Antibody Fv variants against a Bacteroidota START-like domain-containing protein

The starting design is an antibody Fv modelled across helices and strands of a START-like domain-containing protein from Bacteroidota. Every structure and every effect on binding described here comes from computation, not experiment.

Target sequence: MRSKYELEYTLNCSPKVLFSRLSTPEGLCEWFADNVIVEGDVFTFHWSKSESKARLITLRENKLVRFEWLDSEEPSTNYFEFRINIEELSGSLALIISDFAEAEEKEDAIFLWDSQISDLKRLLGM

Starting design: VH: QVQLQQSGPRLVRPSQTLSLTCAISGDSVSNTAVSWSWIRQSPSRGLEWLGRTRYKSIWFNDYAVSVKSRITVNPDTSRNQFTLQLNSVTPEDTALYYCARLVRSVRSKAYYFDYWGQGTLVTVSS VL: QSALTQPASVSGSPGQSITISCTGTSSDSKIRKFVSWYQQHPDKAPKVLLYEVSKRLSGVSSRFSGSKSGNTASLTISGLQAEDQADYHCSSFQPGNQMVFGGGTKLTVL

Predicted structure:
């Protein structure tokens, strides 16, 4: 029983700088995974001795990146998404992460995202 | 096969800086899939993680809250080693000090120390 | 004052099974799925047995198993042997990029 959850992180960077770190193998390799290999629209993410494959299914320049995990039977509940929101008056940038987890796994999943975003923030000079 | 060789003084006076070195063979201190930690062990507190250095585009350093104000862990890529500096030591810092390689993978939840140095017993005493 | 609580000692006879617990002590020292277990013989560095609660490293006997229930992780050693007499440590990754250890458990094989 997987349910959708969203996380919001305030970042201090331009949308273009953030988007490159969300949408390219070079960028994702800096914070998200230990290594990233791309073949066509399929990204292979390496973490130590494990790997996971995802297909890039939606890409909107400086706005949205969606990946679908290939090891799932249920594509509608087995994706993750990065979305960039900017409040035009303040210029405040938010990274919105959409993901899925089972209830008993959700606290750990949020903890993992917090850890990875902490790395991303430090890469961006924050 | 990875080996960690420790060196440094075994007696340090109170208020001085404890400095230890861990030389790495069979791996690189800049290996992005791992991190390099200092851990100490005493009869009263058991094993206590002190801090780490990790390379991922930049150097990330993370320190235990209990020693954060006094500790520095520095990589040295030219000598393939990393060092511990612990300032303003007291007799409570007397312990057996280990360096260790931390295998980490955020997505696979693999966080374990697979290679350890031989240990250096450091006594802090006047 | 260990961030994770383990019993100070446990004992068992050869052939028996024993279990060593590791319990979180606060909201900042909770047991999560980032648990690893270490065996440490006298005058030796620790050696990792399990990671991610229950996954064995290559070359680790299937007599070692792990589990988690709520805020407690457990290491179980079945078919106890004399060579299992050692100290056992749990560790867990925590928020703020912190690693914490339990206080350690001395296993005596009778």
């Amino acid at each position: 029983m997987r349910s959708k959850y969203e996380l919001e992180y305030t970042l201090n960077c331009s949308p273009k700088v953030l988007f490159s770190r969300l949408s390219t193998p070079e960028g994702l390799c800096e914070w998200f995974a230990d290594n990233v290999i791309v073949e066509g629209d399929v990204f292979t993410f390496h973490w130590s001795k494990s790997e996971s494959k995802a297909r890039l299914i939606t890409l909107r320049e400086n706005k949205l990146v969606r990946f679908e995990w290939l090891d799932s039977e249920e594509p509608s509940t087995n994706y993750f998404e990065f979305r960039i929101n900017i409040e035009e008056l303040s210029g405040s940038l938010a990274l919105i992460i959409s993901d899925f987890a089972e209830a008993e796994e959700k606290e750990d999943a949020i903890f993992l995202w917090d850890s990875q975003i902490s790395d991303l923030k430090r890469l961006l000079g924050m | 096969q990875v080996q960690l060789q420790q060196s440094g003084p075994r007696l340090v006076r109170p208020s001085q800086t404890l400095s230890l070195t861990c030389a790495i063979s069979g791996d690189s201190v800049s290996n992005t899939a791992v991190s390099w930690s200092w851990i100490r062990q005493s009869p009263s507190r058991g094993l206590e993680w002190l801090g780490r250095t990790r390379y991922k585009s930049i150097w990330f350093n993370d320190y235990a809250v209990s020693v954060k104000s006094r500790i520095t862990v520095n990589p040295d890529t030219s000598r393939n080693q990393f060092t511990l500096q612990l300032n303003s030591v007291t007799p409570e810092d007397t312990a057996l000090y280990y360096c260790a390689r931390l295998v980490r993978s955020v997505r696979s939840k693999a966080y374990y120390f697979d290679y350890w140095g031989q240990g250096t017993l450091v006594t802090v005493s006047s | 004052q260990s961030a994770l609580t383990q019993p100070a000692s446990v004992s068992g006879s050869p052939g028996q099974s024993i279990t060593i617990s590791c319990t979180g002590t606060s909201s900042d020292s909770k047991i999560r799925k980032f648990v690893s277990w270490y065996q440490q013989h006298p005058d030796k560095a620790p050696k990792v047995l399990l990671y991610e609660v229950s996954k064995r490293l290559s070359g680790v006997s299937s007599r070692f198993s792990g589990s988690k229930s709520g805020n407690t992780a457990s290491l179980t050693i079945s078919g106890l042997q004399a060579e299992d007499q050692a100290d056992y440590h749990c560790s867990s990754f925590q928020p703020g990029n912190q690693m914490v250890f339990g206080g350690g458990t001395k296993l005596t094989v009778l």

Numbering is sequential along each chain. Antibody residues are marked heavy or light, and all others are the target's.

In CDR-H2, heavy Lys56 hydrogen-bonds to the target backbone at Cys29, Ala33 and Asp34, while heavy Phe60 lies against helical Asp119, Arg122 and Leu123. Heavy Arg54 and heavy Asp62 form salt bridges with Asp119 and Arg122, respectively. CDR-H3 reaches Trp47, Leu112 and Gln116. The light chain covers Phe111 and pairs basic side chains with Glu105 and Glu107. Each step is compared with the parent sequence, the best design up to that point.

Step 1. Heavy Lys56 to Trp is expected to reduce affinity. The lysine donates hydrogen bonds to the target backbone beside acidic Glu30 and Asp34, whereas the tryptophan cannot be placed reliably. A bulky neutral ring is probably a poor substitute for a flexible, charged donor here. The parent sequence stands.

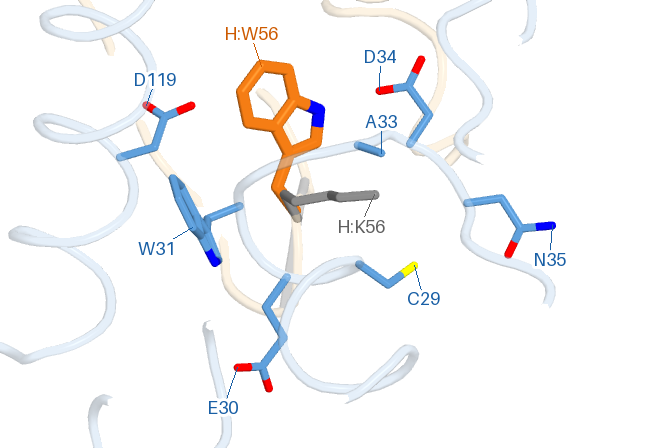
Heavy Lys56 to Trp is overlaid on the parent pose near target Cys29, Glu30, Ala33 and Asp34, with the old side chain gray, the new one orange and the target blue. These views use one predicted model apiece and draw its polar contacts as dashes; the text follows the consensus of the predictions, so the two can differ.

Step 2. Heavy Val103 to Thr with heavy Arg107 to Tyr leaves predicted affinity about the same. Heavy position 103 only grazes Ser48 either way. The tyrosine keeps the arginine's packing against Trp47 and adds Leu112, suggesting that a large uncharged side chain can serve here. Heavy Lys56 trades its backbone hydrogen bonds for a salt bridge with Asp34. Neither edit is kept.

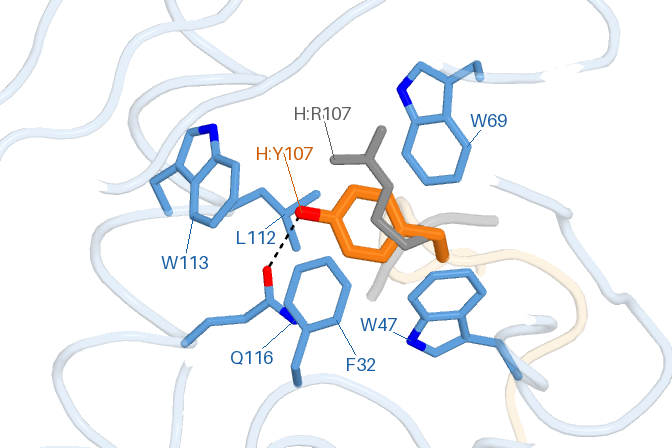
Heavy Arg107 to Tyr is shown with target Trp47, Trp69 and Leu112.

Step 3. For heavy Arg54 to Gly with light Lys30 to Glu, the predicted effect is neutral. Salt bridges to Asp119 and Glu107 disappear, and the new glutamate sits near the like charge of target Glu107. Fresh polar contacts to Asp34 from heavy Lys56 and heavy Ser105 may compensate, or the lost bridges may contribute little. The parent sequence is unchanged.

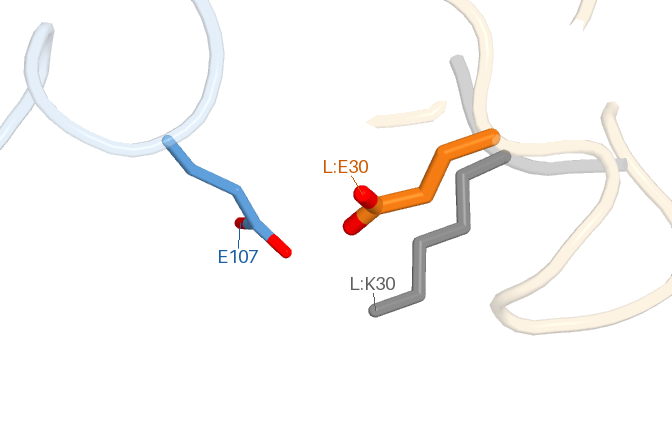
Light Lys30 to Glu appears beside target Glu107.

Step 4. With heavy Lys56 to Asn, predicted affinity decreases. The model gives no dependable placement for the asparagine, so its contacts are unknown. An amide can donate hydrogen bonds but lacks lysine's reach and charge. Together with the tryptophan result, this suggests that the site around Asp34 prefers a long, positive side chain. The lysine stays.

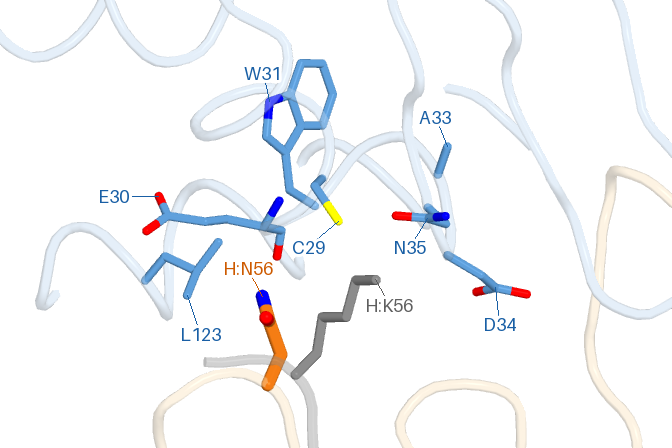
Heavy Lys56 to Asn is overlaid on the parent pose near target Cys29, Glu30, Ala33 and Asp34.

Step 5. Heavy Arg54 to Lys with heavy Ile58 to Arg is expected to make little difference to affinity. The salt bridge from heavy position 54 moves from Asp119 to Asp34. The new arginine gives up the isoleucine's hydrophobic packing against Leu123 and only skims that helix, while CDR-H1 gains hydrogen bonds to Asp34 and Ser48. Gains and losses plausibly cancel, and the pair is set aside.

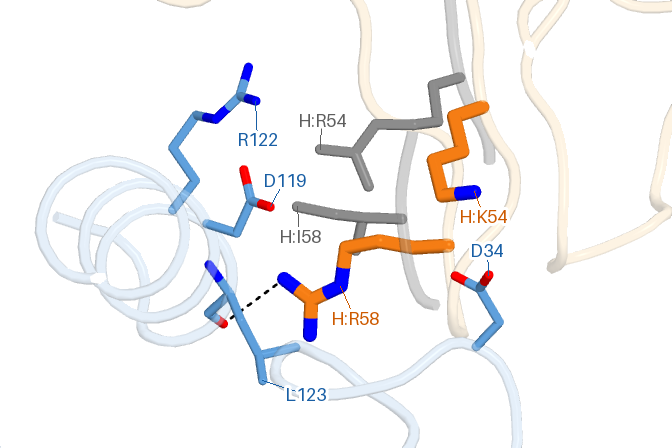
Heavy Ile58 to Arg and heavy Arg54 to Lys are drawn with target Asp34, Asp119, Arg122 and Leu123.

Step 6. For heavy Val106 to Tyr with light Lys33 to Ser, the predicted effect is positive. The tyrosine retains the valine's contacts with Leu112 and Gln116, extends to Trp47 and hydrogen-bonds to Gln116. The serine replaces a salt bridge to Glu105 with a hydrogen bond to Asp108. Either the broader aromatic surface or the short polar contact could be responsible. Both edits enter the parent sequence.

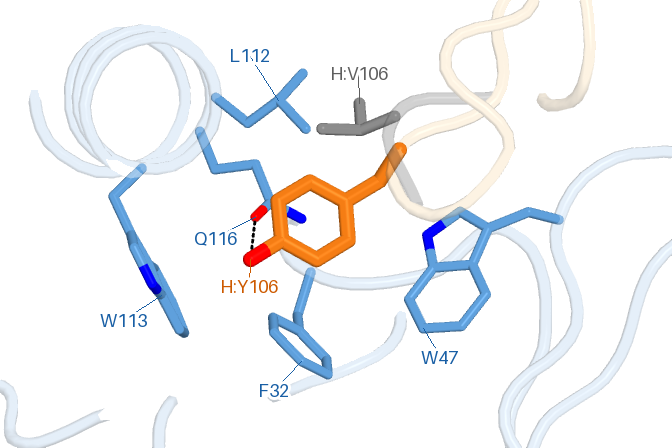
Heavy Val106 to Tyr is shown among target Trp47, Leu112 and Gln116.

Step 7. After heavy Tyr111 to Trp and light Arg32 to Thr, predicted affinity holds roughly steady. Like the tyrosine, the larger ring only brushes the target helix at Leu112, adding a faint contact with Ser115. The threonine rests against target Phe111 as the arginine does in this parent, so that contact appears not to need a charge. Neither edit is adopted.

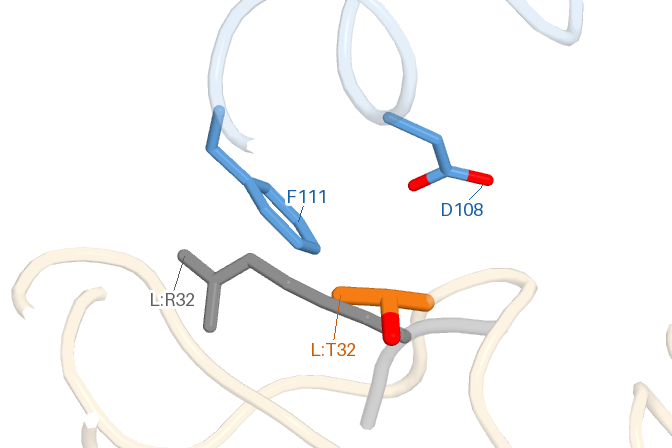
Light Arg32 to Thr appears with target Asp108 and Phe111.

Step 8. Heavy Phe60 to Trp with light Pro95 to Asn has a negative predicted effect. The ring's packing shifts from Asp119 and Arg122 to Arg122 and Leu123. The asparagine still meets Phe111, but is more polar and flexible than proline. Either change might loosen the fit, although the contacts do not single out a cause. Both are dropped.

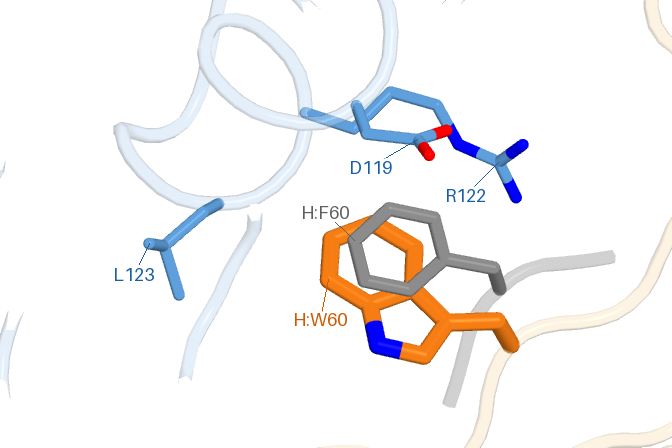
Heavy Phe60 to Trp is drawn beside target Asp119, Arg122 and Leu123.

Step 9. Heavy Thr32 to His leaves predicted affinity essentially unchanged. The threonine scarcely reaches Asp34, while the histidine lies against it and hydrogen-bonds to its backbone. The new bond may do no more than repay the cost of displacing water from these polar groups. The parent sequence keeps threonine.

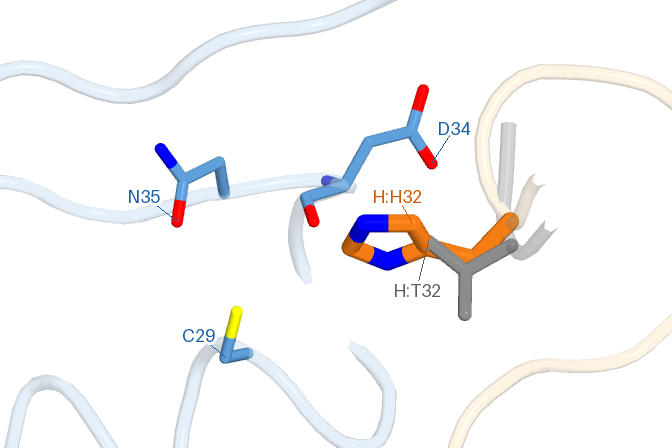
Heavy Thr32 to His is shown near target Cys29, Asp34 and Asn35.

Step 10. Heavy Ala33 to Leu with heavy Ser105 to Asp is expected to enhance affinity. The leucine keeps contact with Asp34 and adds Ser48. Where the serine makes only glancing contacts, the aspartate packs against Trp47 and Lys49 and hydrogen-bonds to the backbone of Lys49 and Ser50 and to the Ser50 side chain. A carboxylate suits such a cluster of donors, though this step cannot divide the credit. Both edits are carried forward.

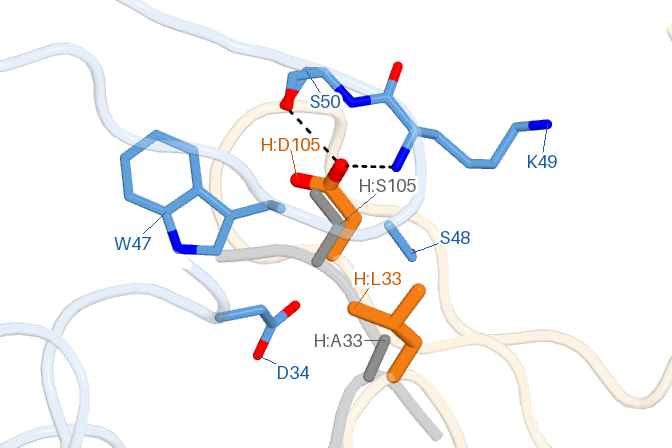
Heavy Ser105 to Asp and heavy Ala33 to Leu appear with target Asp34 and Trp47 through Ser50.

Step 11. With heavy Tyr106 to Ser and heavy Ser108 to Asn, predicted affinity stays about level. In this parent the tyrosine lies along Leu112, Ser115 and Gln116 and hydrogen-bonds to Asp119, whereas serine hardly reaches the target. Heavy position 108 remains at the fringe of Lys49 and Ser50. The ring seems dispensable in this setting, which cautions against crediting it alone for step 6. The parent sequence is retained.

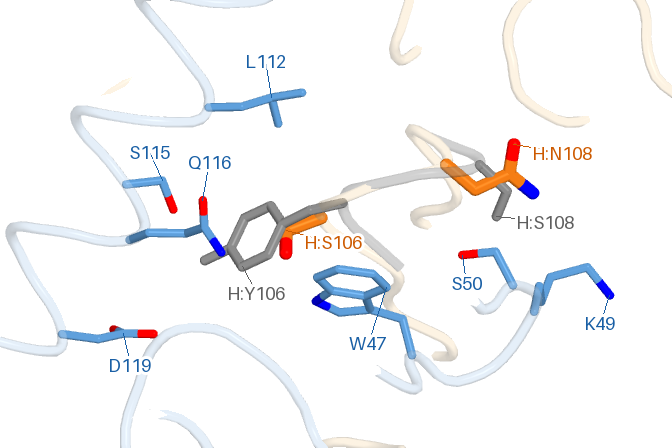
Heavy Tyr106 to Ser and heavy Ser108 to Asn are shown with target Trp47, Lys49, Ser50, Leu112 and Gln116.

Step 12. With heavy Val34 to Met and heavy Val103 to Ile, predicted affinity increases. The methionine just reaches Ser48, where the valine has no consistent target contact. The isoleucine's extra carbon extends its packing from Lys49 to Ser48, and heavy Thr32 and heavy Leu33 gain hydrogen bonds to Asp34 and Ser48, respectively. A closer fit around this target loop is a likely explanation. The pair joins the parent sequence.

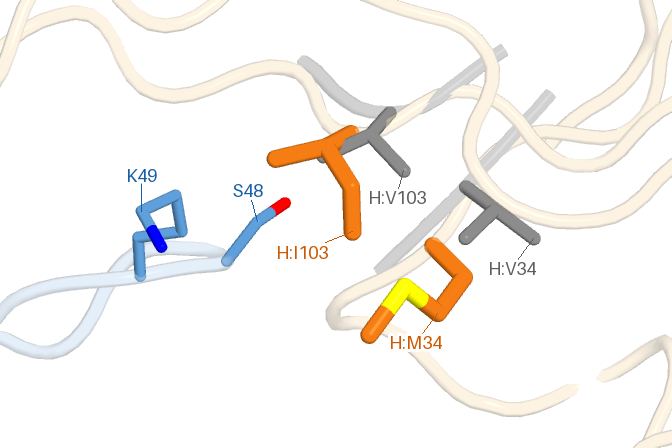
Heavy Val103 to Ile and heavy Val34 to Met are drawn with target Ser48 and Lys49.

Step 13. Heavy Leu102 to Glu has a positive predicted effect. Neither side chain makes a lasting contact with the target. Elsewhere, heavy Lys56 loses a hydrogen bond to the backbone of target Ala33, and heavy Arg104 loses a salt bridge to Asp119. The contacts do not explain the gain, which may be an indirect effect on CDR-H3. The edit is kept.

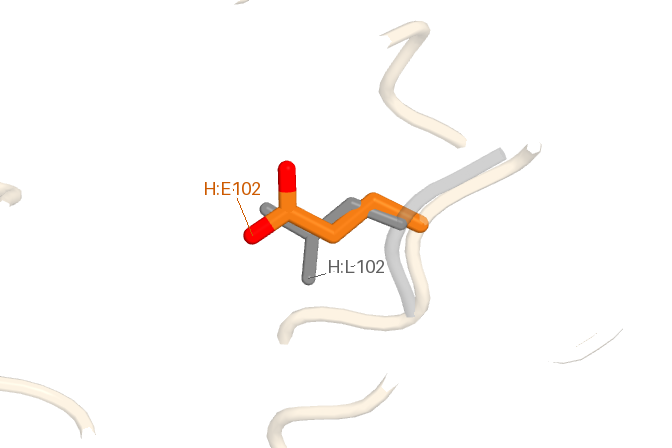
Heavy Leu102 to Glu is shown with no target residue near enough to draw.

Step 14. Heavy Arg107 to Val with light Phe34 to Asn is expected to reduce affinity. The valine touches Trp47 and Ser50 but loses the arginine's packing against Trp69 and its hydrogen bond to Ser52. The phenylalanine covers Asp108, Phe111 and Leu112, whereas the asparagine merely grazes Phe111. Both edits withdraw surface from hydrophobic target residues, so either could account for the loss. Neither is carried forward.

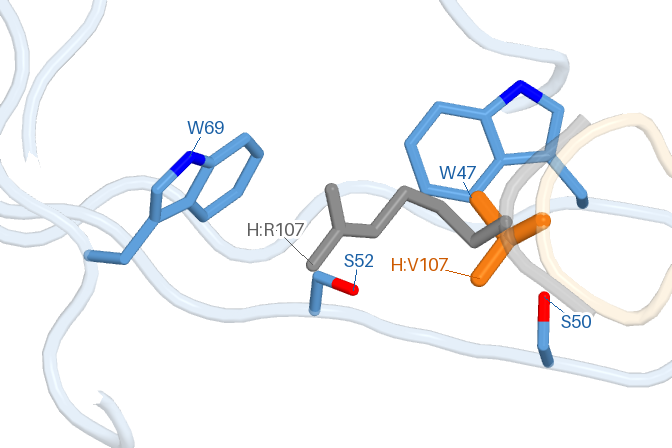
Heavy Arg107 to Val appears among target Trp47, Ser50, Ser52 and Trp69.

Step 15. For heavy Leu33 to Ala, the predicted effect is roughly neutral. The alanine gives up packing against His46 and Trp47 and a backbone hydrogen bond to Ser48, but still touches Asp34 and Ser48. This reversal suggests that heavy Asp105 supplies most of the gain in step 10, although the surrounding sequence now differs. Leucine remains in the parent sequence.

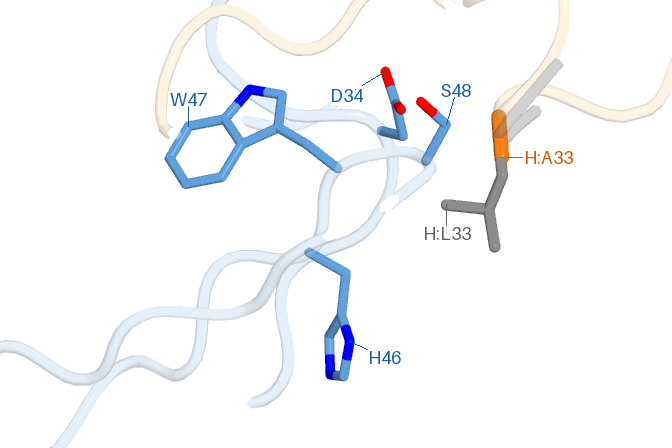
Heavy Leu33 to Ala is drawn with target Asp34, His46, Trp47 and Ser48.

Step 16. With heavy Arg107 to Glu and heavy Tyr111 to Arg, predicted affinity decreases sharply. The glutamate keeps contact with Trp47 and a hydrogen bond to Ser52, but touches Ser50 in place of Trp69. The new arginine loses the tyrosine's packing against Leu112 and finds no steady partner, and CDR-H1 also sheds contacts. Lost packing and the rearranged charges in CDR-H3 may both contribute. Both edits are rejected.

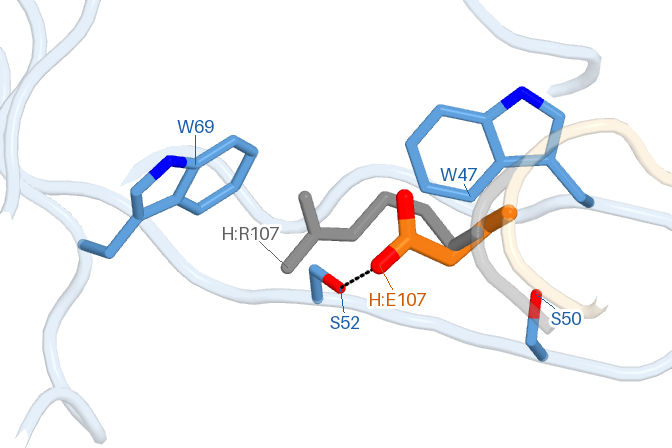
Heavy Arg107 to Glu is shown with target Trp47, Ser50, Ser52 and Trp69.

The best design overall is the parent sequence from step 13, whose predicted affinity is far above the starting design's and whose interface is modelled with confidence. It carries heavy-chain Leu33, Met34, Glu102, Ile103, Asp105 and Tyr106, together with light Ser33.

Final design: VH: QVQLQQSGPRLVRPSQTLSLTCAISGDSVSNTLMSWSWIRQSPSRGLEWLGRTRYKSIWFNDYAVSVKSRITVNPDTSRNQFTLQLNSVTPEDTALYYCAREIRDYRSKAYYFDYWGQGTLVTVSS VL: QSALTQPASVSGSPGQSITISCTGTSSDSKIRSFVSWYQQHPDKAPKVLLYEVSKRLSGVSSRFSGSKSGNTASLTISGLQAEDQADYHCSSFQPGNQMVFGGGTKLTVL

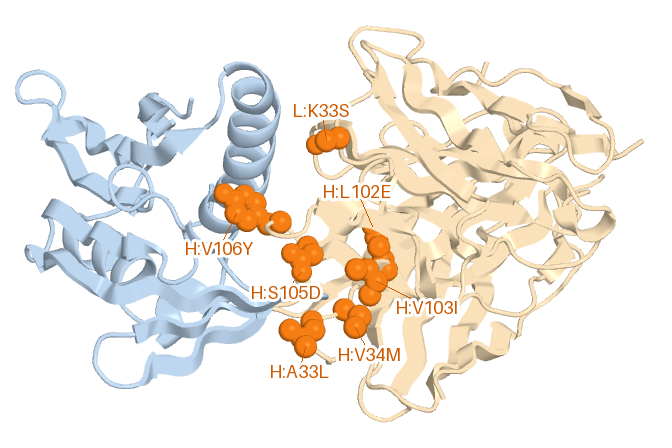
The final complex shows the target in pale blue and the antibody in pale orange, with side chains that differ from the start as orange spheres.

Against this target, the predictions favor lysine at heavy position 56, where a long, positive donor meets Glu30, Asp34 and the nearby backbone. At the target's Ser48 to Ser50 turn, they favor a short hydrogen-bond acceptor, heavy Asp105, supported by the nonpolar pair of heavy Ile103 and heavy Met34. They also prefer glutamate to leucine at heavy position 102, for reasons the contacts leave open.

Over the target's hydrophobic residues, the predictions favor broad coverage, although the evidence comes from paired edits. Heavy Arg107 spans Trp47 and Trp69, and tyrosine appears tolerable in its place. Light Phe34, light Pro95 and heavy Tyr111 cover the patch formed by Phe111 and Leu112, alongside the untested light Phe93, and heavy Phe60 fits against Arg122 and Leu123.

The changes the predictions disfavor are replacing heavy Lys56 with tryptophan or asparagine, shortening heavy Arg107 while removing an aromatic ring from Leu112, and enlarging heavy Phe60 while giving up light Pro95. They show little preference among the side chains tried at heavy positions 32, 33, 54 and 58 or light positions 30 and 32, so an extra modelled contact there is a weak reason to choose an edit.